# Variants of an antibody Fv against a DUF3237 domain-containing protein

The starting design is a 225-residue antibody Fv, modelled against the strands and adjoining loops of a DUF3237 domain-containing protein from Nitrososphaerota.

Target sequence: MGLGEKLFEEVGKITNFKVVKVHPLEGITTEISFASDVRGIGRFPSGKNLASGTMTRYPHGIIDATWQGTLTTENDEQFVWWSHEKGKVLQGGKINGLNIVTGFTNSQNLSWMNTLIIVVELAASVNSDEFCAVAYEWSEKDG

Starting design: VH: QVQLQESGPGLVKPSQTLSLTCSFSGFSLDIKGIAVGWIRQPSGKGLEWLAYIAWDGGKRYNPSLKSRLTISKDTSKNQVSLKITSVTAADTAVYFCARADNWYFDYWGQGTLVTVSS VL: DIQMTQSTSSLSASVGDRVTITCRASQRISLYLAWYQQKPGKAVKLLIYYALILESGVPSRFSGSGSGTDYTLTISSLQQEDFATYFCQQNKSLPLTFGQGTKLEIK

Co-folded model of the target and the binder:
Amino acid sequence: MGLGEKLFEEVGKITNFKVVKVHPLEGITTEISFASDVRGIGRFPSGKNLASGTMTRYPHGIIDATWQGTLTTENDEQFVWWSHEKGKVLQGGKINGLNIVTGFTNSQNLSWMNTLIIVVELAASVNSDEFCAVAYEWSEKDG
Amino acid sequence: QVQLQESGPGLVKPSQTLSLTCSFSGFSLDIKGIAVGWIRQPSGKGLEWLAYIAWDGGKRYNPSLKSRLTISKDTSKNQVSLKITSVTAADTAVYFCARADNWYFDYWGQGTLVTVSS
Amino acid sequence: DIQMTQSTSSLSASVGDRVTITCRASQRISLYLAWYQQKPGKAVKLLIYYALILESGVPSRFSGSGSGTDYTLTISSLQQEDFATYFCQQNKSLPLTFGQGTKLEIK
Repeated sequence: MGLGEKLFEEVGKITNFKVVKVHPLEGITTEISFASDVRGIGRFPSGKNLASGTMTRYPHGIIDATWQGTLTTENDEQFVWWSHEKGKVLQGGKINGLNIVTGFTNSQNLSWMNTLIIVVELAASVNSDEFCAVAYEWSEKDG
Repeated sequence: QVQLQESGPGLVKPSQTLSLTCSFSGFSLDIKGIAVGWIRQPSGKGLEWLAYIAWDGGKRYNPSLKSRLTISKDTSKNQVSLKITSVTAADTAVYFCARADNWYFDYWGQGTLVTVSS
Repeated sequence: DIQMTQSTSSLSASVGDRVTITCRASQRISLYLAWYQQKPGKAVKLLIYYALILESGVPSRFSGSGSGTDYTLTISSLQQEDFATYFCQQNKSLPLTFGQGTKLEIK
């Protein structure tokens, strides 16, 4: 089992954030909204993503988050999705995260996406509202 | 494994047409999001993007040279061609072809030197 | 057109040094930036794409940072094989444009 083909690349921007909980041992929890551009590779569609989620940054720099959103493709098709994230704040304020994403579409052209397990590697910085990501299909075969 | 290789004439006289061919393997130019582009580097200077041709046949040219450039592909031969008309000494450069994946170039050829000299 | 400026054309450094190379865009490019390494007689190599993401097979001593218009490539502990010319490139909009390059030379 391993990462399969690259599915898409993404660049996004946080559009809203709100600190909702602060605890010295449990960390800081933030509600976040973002918008992003998805550039599809191969059969994965390009489009625009709108999403929201809840992120907790623990005192030692571990990030735990959940996200949900909708991808609107260039052909005006919808793929709704949700994810779980684990991440780290690294030296220099760099953030690396890993998301596991699944979703659903009613589009017959995109029905193959309904069984995807998508692994997304995310990069960001604590001092920026911008992030980028690269996504792969999780498959039974490497490559 | 992805590989690209440029071939060209080496020496071209002023006012002639420069023809370059990029032969590639390890990928298909039919895959959505994939393109092949041409970049050149005059001696002692930086890189200049010239053109690319995408999976859907879409062509883009650097506007500063657009009237002189023609890019085409032959997907059955895994080849992309570039022609530059009315060359001058300013067109002397190393010419690279490269695969573009959403507009950044992840694999490059080693380049071919073209000298424009009388 | 988006102009990319690498203000330093040449840097001298020693093996083991931490080196930073900077790149500035004439307008906001929002992480649509790549870094390339060029050595004489070798194919150009992609190091970093989307400003922050390390290309597969590139050593972890390379990293990218920045946002908006200002971007940096960092080599945390310089190795003998890292002496090369480094270019940034924006892919936000056409025409695709490159920085002028920064040559990293042995001190």

All structures and binding effects described here are computed, not measured. The prefixes H: and L: mark the binder's heavy and light chains, and target residues have no prefix. Numbering is sequential along each chain and follows no antibody scheme.

CDR-L2 covers a largely nonpolar patch, with L:Y50, L:L52 and L:I53 spread over V11, A123, A124, C132 and V134. The target's E9 accepts hydrogen bonds from L:Y50 and from the CDR-H3 residues H:N102 and H:Y104, while H:D101 forms a salt bridge with K6. CDR-L1 gathers around E130.

Each design is built on and compared with the reference, the best design up to that point.

## Design 1: L:Y49F and L:L52K

The binder bearing L:Y49F and L:L52K is predicted to hold the target far less well than the reference. Framework residue L:Y49 originally rests against V134, and L:L52 against A123, A124 and C132. The variant cannot be placed reliably, so its contacts are unknown. A charged lysine on this nonpolar patch seems a likelier cause than the loss of a tyrosine hydroxyl, but this design does not separate them.

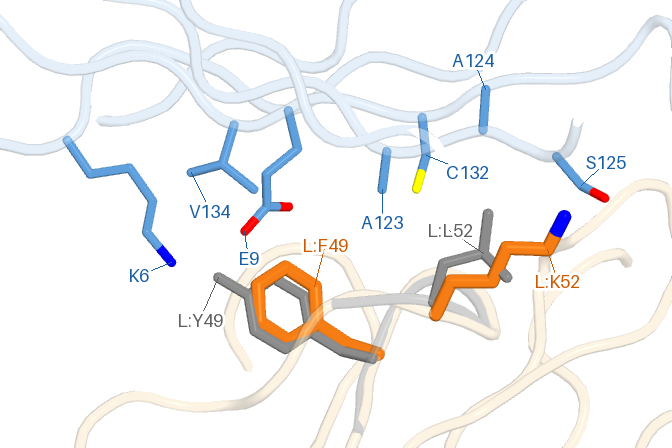
L:L52K and L:Y49F laid onto the reference pose near A123, A124, C132 and V134, with old side chains gray, new ones orange and target residues blue. Dashes in these pictures mark polar contacts in a single prediction; the text follows the consensus of the predictions, so the two can differ.

## Design 2: L:L52Q

L:L52Q is expected to weaken the complex greatly. Glutamine replaces the leucine covering A123, A124 and C132, and no dependable pose results. Because glutamine is uncharged, a polar tip alone appears costly here, presumably because these small target side chains offer little to replace its hydrogen bonds with water.

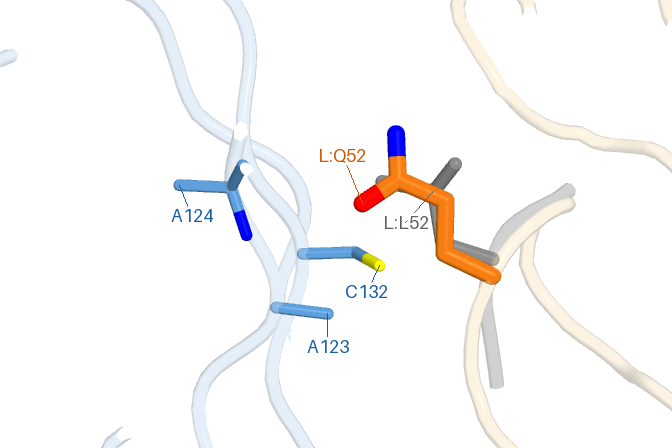
L:L52Q with target residues A123, A124 and C132.

## Design 3: L:Y32R and L:I53M

If L:Y32R and L:I53M are made, the binder is predicted to bind better, and both are carried forward. In CDR-L1, L:Y32 lies against V11 and R39, whereas the arginine only grazes V11 and D37. L:M53 keeps the isoleucine's contacts with C132 and V134. Elsewhere, H:D101 no longer sits close to the like-charged E9, and L:Y50 loses its hydrogen bond to E9. Arginine may complement the acidic D37, and flexible methionine may settle better on the strand, but neither can be credited individually.

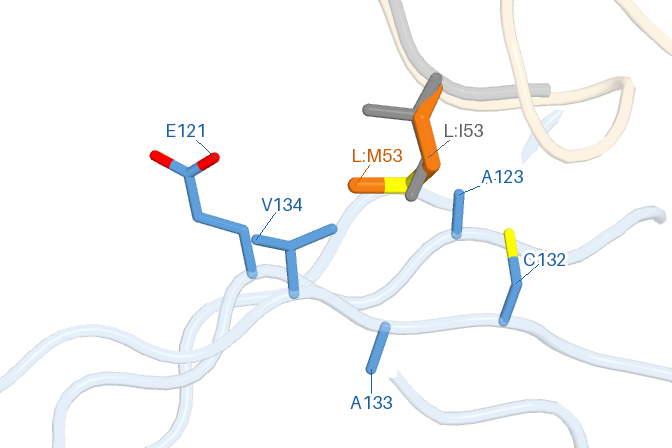
L:I53M with target residues E121, A123, C132, A133 and V134.

## Design 4: L:R28A and L:L31D

In the model, L:R28A with L:L31D is a large loss for binding. In the reference CDR-L1, L:R28 forms a salt bridge with E130, and L:L31 leans on E130 and F131. The variant has no trustworthy pose. Removing a positive partner of E130 while placing a carboxylate beside it plausibly turns attraction into repulsion, although each mutation's share is unresolved.

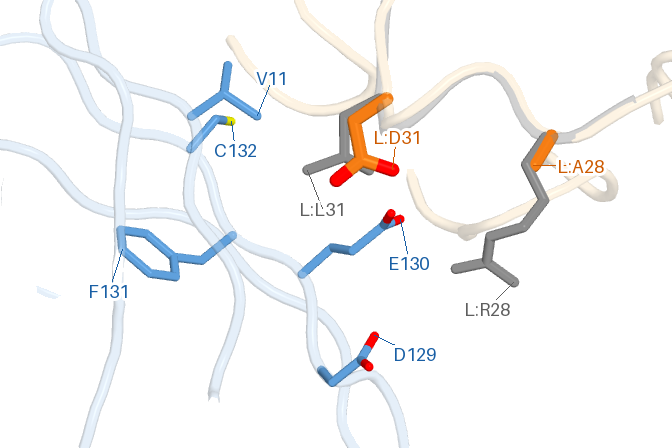
L:L31D and L:R28A laid onto the reference pose near D129, E130, F131 and C132.

## Design 5: H:N102M

Should H:N102M be made, recognition of the target is expected to deteriorate sharply. The asparagine lies against R39 in the reference, and the methionine variant finds no well-defined placement. A longer, nonpolar side chain probably suits the charged surroundings of R39 and E9 poorly.

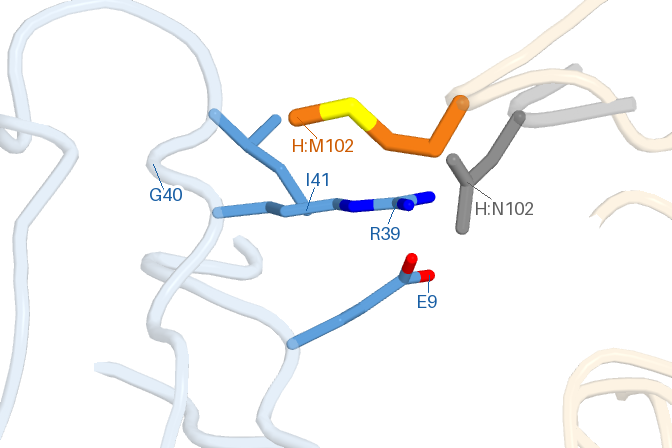
H:N102M with target residues E9, R39, G40 and I41.

## Design 6: H:N102S and L:Y50F

Engineered into the reference, H:N102S and L:Y50F loosen predicted binding. H:S102 trades the asparagine's contact with R39 for a hydrogen bond to E9. L:F50 keeps the ring against E9, V11 and C132 and also reaches V134. L:L31 gains contact with C132 and L:M53 with A133, while L:S67 loses a hydrogen bond to S128. The added contacts apparently do not repay what is lost, and the cost cannot be assigned to either mutation.

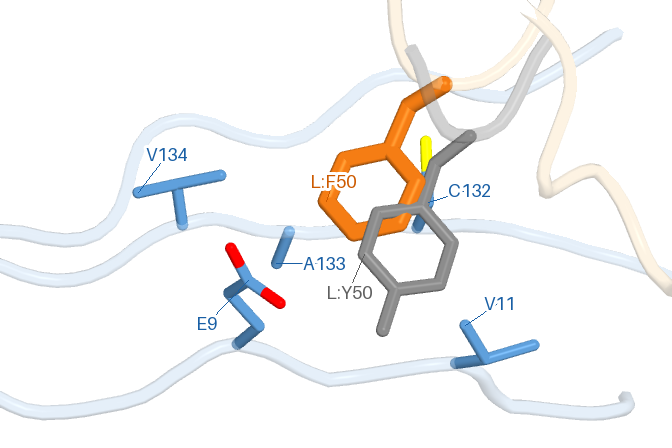
L:Y50F with target residues E9, V11, C132 and V134.

## Design 7: H:D101L

The binder bearing H:D101L is predicted to hold the target far better, and it becomes the reference. The aspartate, which by this stage pairs with R39, gives way to a leucine nestled against E9 and I41. H:K32 in CDR-H1 gains hydrogen bonds to the backbone of G42 and F44, and H:Y104 bonds to E9. The contact of L:Y49 with V134 and the bond from L:S67 to S128 are lost.

Despite its salt bridge, a carboxylate is probably a poor neighbour for E9 and costly to strip of water. Leucine removes that charge and covers the nonpolar I41, which may help the heavy chain settle against the adjacent target loop.

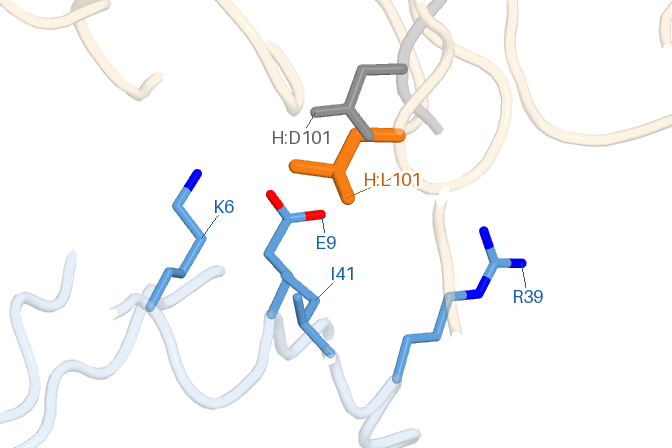
H:D101L with target residues K6, E9, R39 and I41.

## Design 8: H:N102D and L:L52I

Together, H:N102D and L:L52I are expected to weaken the complex. H:D102 still touches R39, but the asparagine's hydrogen bond to E9 gives way to a close approach of negative charges. The β-branched L:I52 keeps A123 but loses A124 and C132. H:G33 and H:L101 gain backbone hydrogen bonds to R39, while H:L101 leaves I41. Both repulsion and poorer packing could contribute.

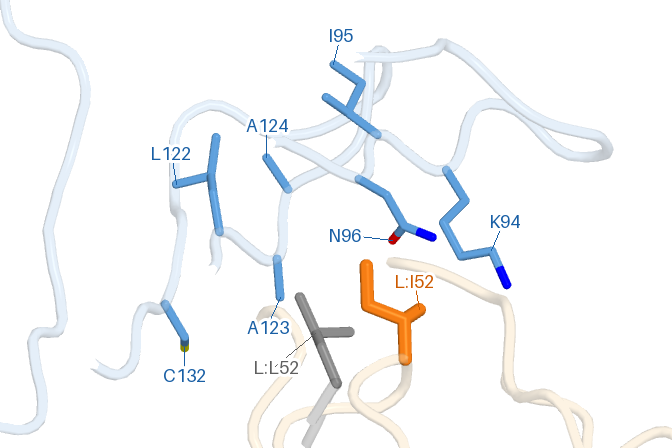
L:L52I with target residues including L122, A123, A124 and C132.

## Design 9: H:L101D and L:Y50R

If H:L101D and L:Y50R are made, computed binding is far worse. In the reference, H:L101 contacts E9 and I41, while L:Y50 bonds to E9 and covers E9, V11 and C132. No reliable pose shows what replaces these contacts. Restoring the aspartate undoes the favorable mutation of design 7, so the loss cannot be attributed to arginine alone.

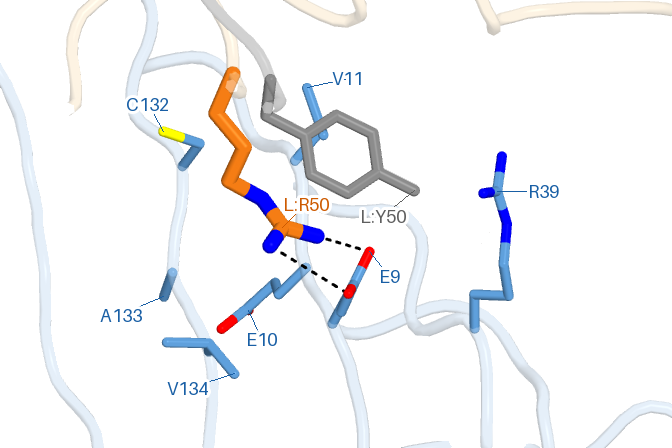
L:Y50R with target residues including E9, V11, R39 and C132.

## Design 10: L:Y50K and L:L52I

As modelled, L:Y50K with L:L52I is a large loss for binding. The tyrosine and leucine jointly span E9, V11, A123, A124 and C132, and the variant's placement is uncertain. Lysine could in principle pair with E9, but it lacks a flat ring to cover V11 and C132. The isoleucine, which reaches less of the patch in design 8, may add to the cost.

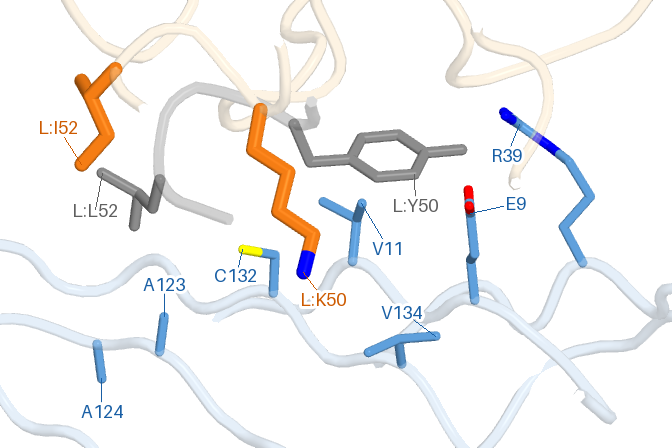
L:Y50K and L:L52I with target residues including E9, V11, A123, A124 and C132.

## Design 11: H:W103D and L:Y49I

Should H:W103D and L:Y49I be made, recognition is predicted to improve, and both enter the reference. H:W103 in CDR-H3 has no persistent target contact, and the aspartate only brushes R39. L:I49, like the tyrosine, skims K6, E9 and V134, but it no longer reaches Y136. The clearer gains lie nearby: H:N102 makes a backbone hydrogen bond to R39, H:Y104 bonds to K6, and L:M53 meets A133. The benefit may therefore be indirect, perhaps helped by attraction between H:D103 and R39, though neither mutation is tested alone.

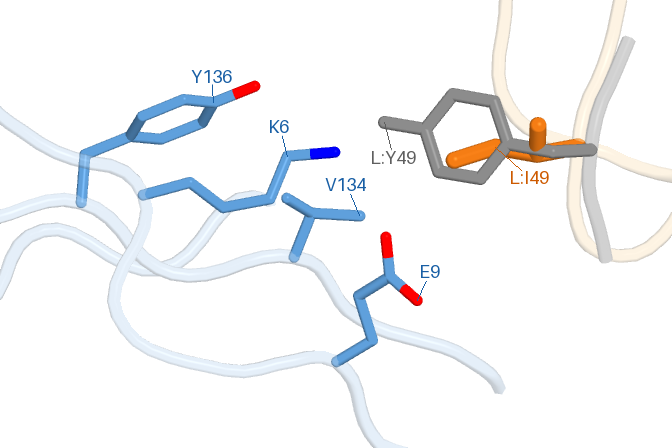
L:Y49I with target residues K6, E9, V134 and Y136.

## Design 12: H:N102D

Introduced alone into the reference, H:N102D loosens modelled binding. The asparagine bonds to E9, lies against R39 and makes a backbone hydrogen bond to it, whereas the aspartate keeps no lasting contact. The pose shifts, separating H:L101 from I41 and costing L:R32 the V11 contact and D37 salt bridge it has in the reference. The two side chains are nearly identical in shape, so the likely cause is the exchange of a hydrogen-bond donor for a negative charge beside E9.

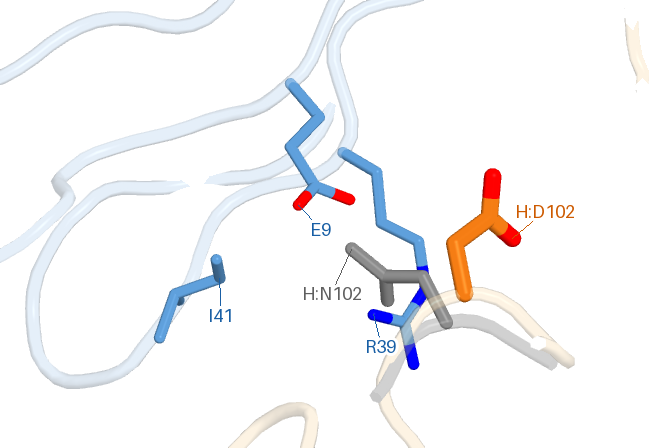
H:N102D with target residues E9, R39 and I41.

## Design 13: L:L52Y

The binder bearing L:L52Y is predicted to hold the target about as well as the reference, which keeps its leucine. Tyrosine covers the same A123, A124 and C132. L:N91 gains a backbone hydrogen bond to R39, while L:G68 loses its bond to E130 and L:M53 leaves A133. Unlike glutamine, tyrosine offers a broad nonpolar face along with its polar group, which may explain why it is tolerated.

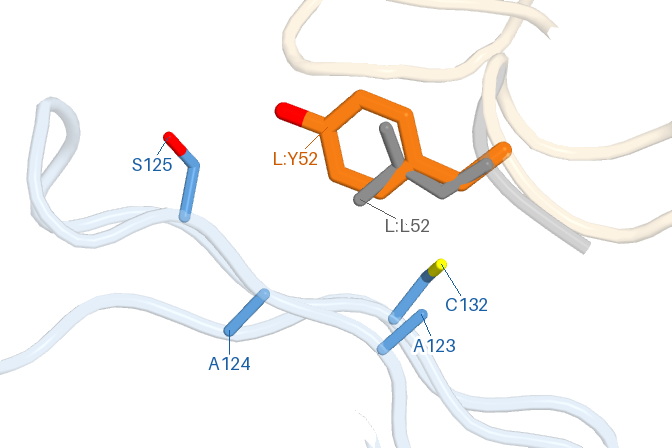
L:L52Y with target residues A123, A124, S125 and C132.

## Design 14: H:D30S

H:D30S is expected to leave the strength of the complex essentially unchanged, and it is not retained. Neither side chain at this CDR-H1 position engages the target consistently, which fits the neutral result. L:R32 is no longer close to the like-charged R39, with no evident benefit.

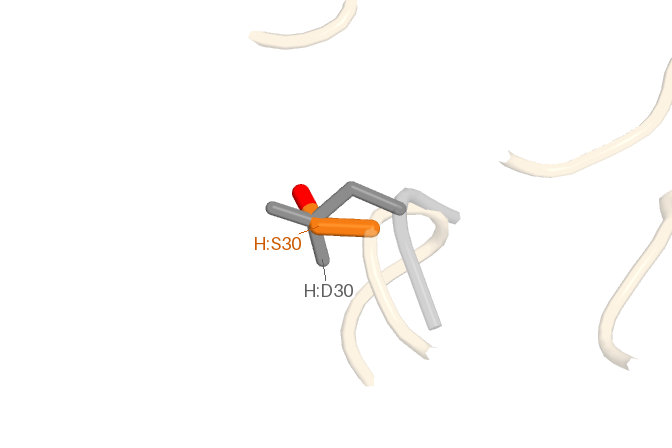
H:D30S, with no target residue near enough to be drawn.

## Design 15: H:K32L

If H:K32L is made, the binder is predicted to bind far worse. The lysine rests on G42, shares a backbone-to-backbone hydrogen bond with it, and bonds to the backbone of F44. Leucine still touches G42 but makes neither bond, and L:M53 loses A133. The lysine's amino group probably anchors CDR-H1 to this target loop in a way that a hydrocarbon side chain cannot.

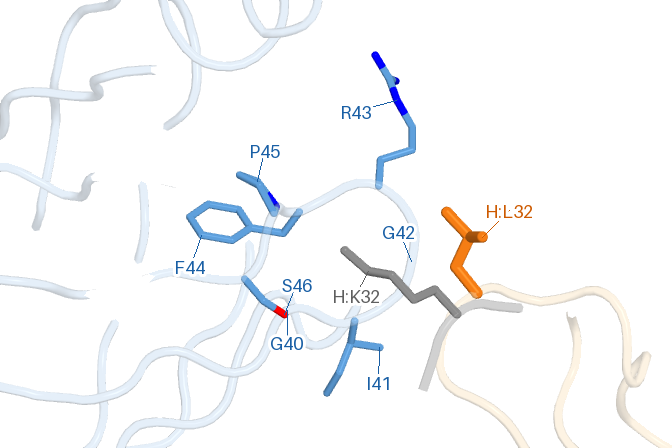
H:K32L with target residues G40 through S46, including G42 and F44.

## Final design and target preferences

Design 11 ranks highest, with predicted binding far better than that of the start and a confidently modelled interface. It carries H:D101L, H:W103D, L:Y32R, L:Y49I and L:I53M.

Final design: VH: QVQLQESGPGLVKPSQTLSLTCSFSGFSLDIKGIAVGWIRQPSGKGLEWLAYIAWDGGKRYNPSLKSRLTISKDTSKNQVSLKITSVTAADTAVYFCARALNDYFDYWGQGTLVTVSS VL: DIQMTQSTSSLSASVGDRVTITCRASQRISLRLAWYQQKPGKAVKLLIIYALMLESGVPSRFSGSGSGTDYTLTISSLQQEDFATYFCQQNKSLPLTFGQGTKLEIK

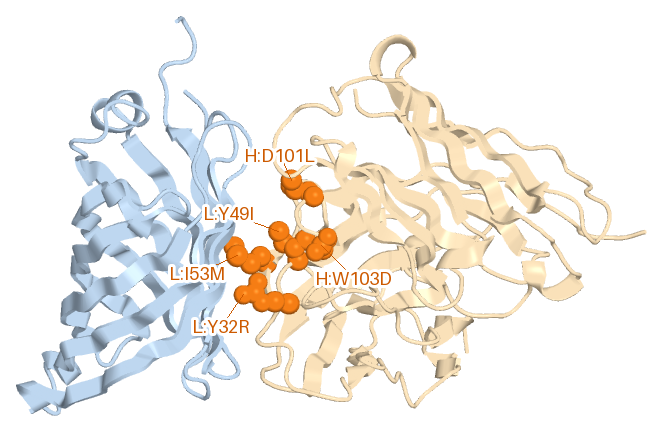
The whole final complex, with the target pale blue, the binder pale orange and side chains that differ from the start as orange spheres.

On the heavy chain, the predictions favor a nonpolar H:L101 against I41, a compact, neutral hydrogen-bond donor at H:N102 between E9 and R39, and H:K32 bonding to the backbone of G42 and F44. Single mutations support each of these. H:Y104, which is never varied, bonds to K6 and E9.

On the light chain, they favor leucine or tyrosine at L:52 to cover A123, A124 and C132. Evidence from paired mutations is less specific. It supports the aromatic L:Y50 over E9 and V11, the flexible, nonpolar L:M53 along C132 to V134, a nonpolar L:L31 by F131, and positive L:R28 and L:R32 facing E130 and D37, respectively. H:D103 and L:I49 are favored as a pair despite little direct contact.

The predictions argue against aspartate beside E9 at H:101 or H:102, methionine at H:102, leucine at H:32 and glutamine at L:52. More tentatively, they also disfavor positive charges at L:50 or L:52 and a more acidic CDR-L1 opposite E130.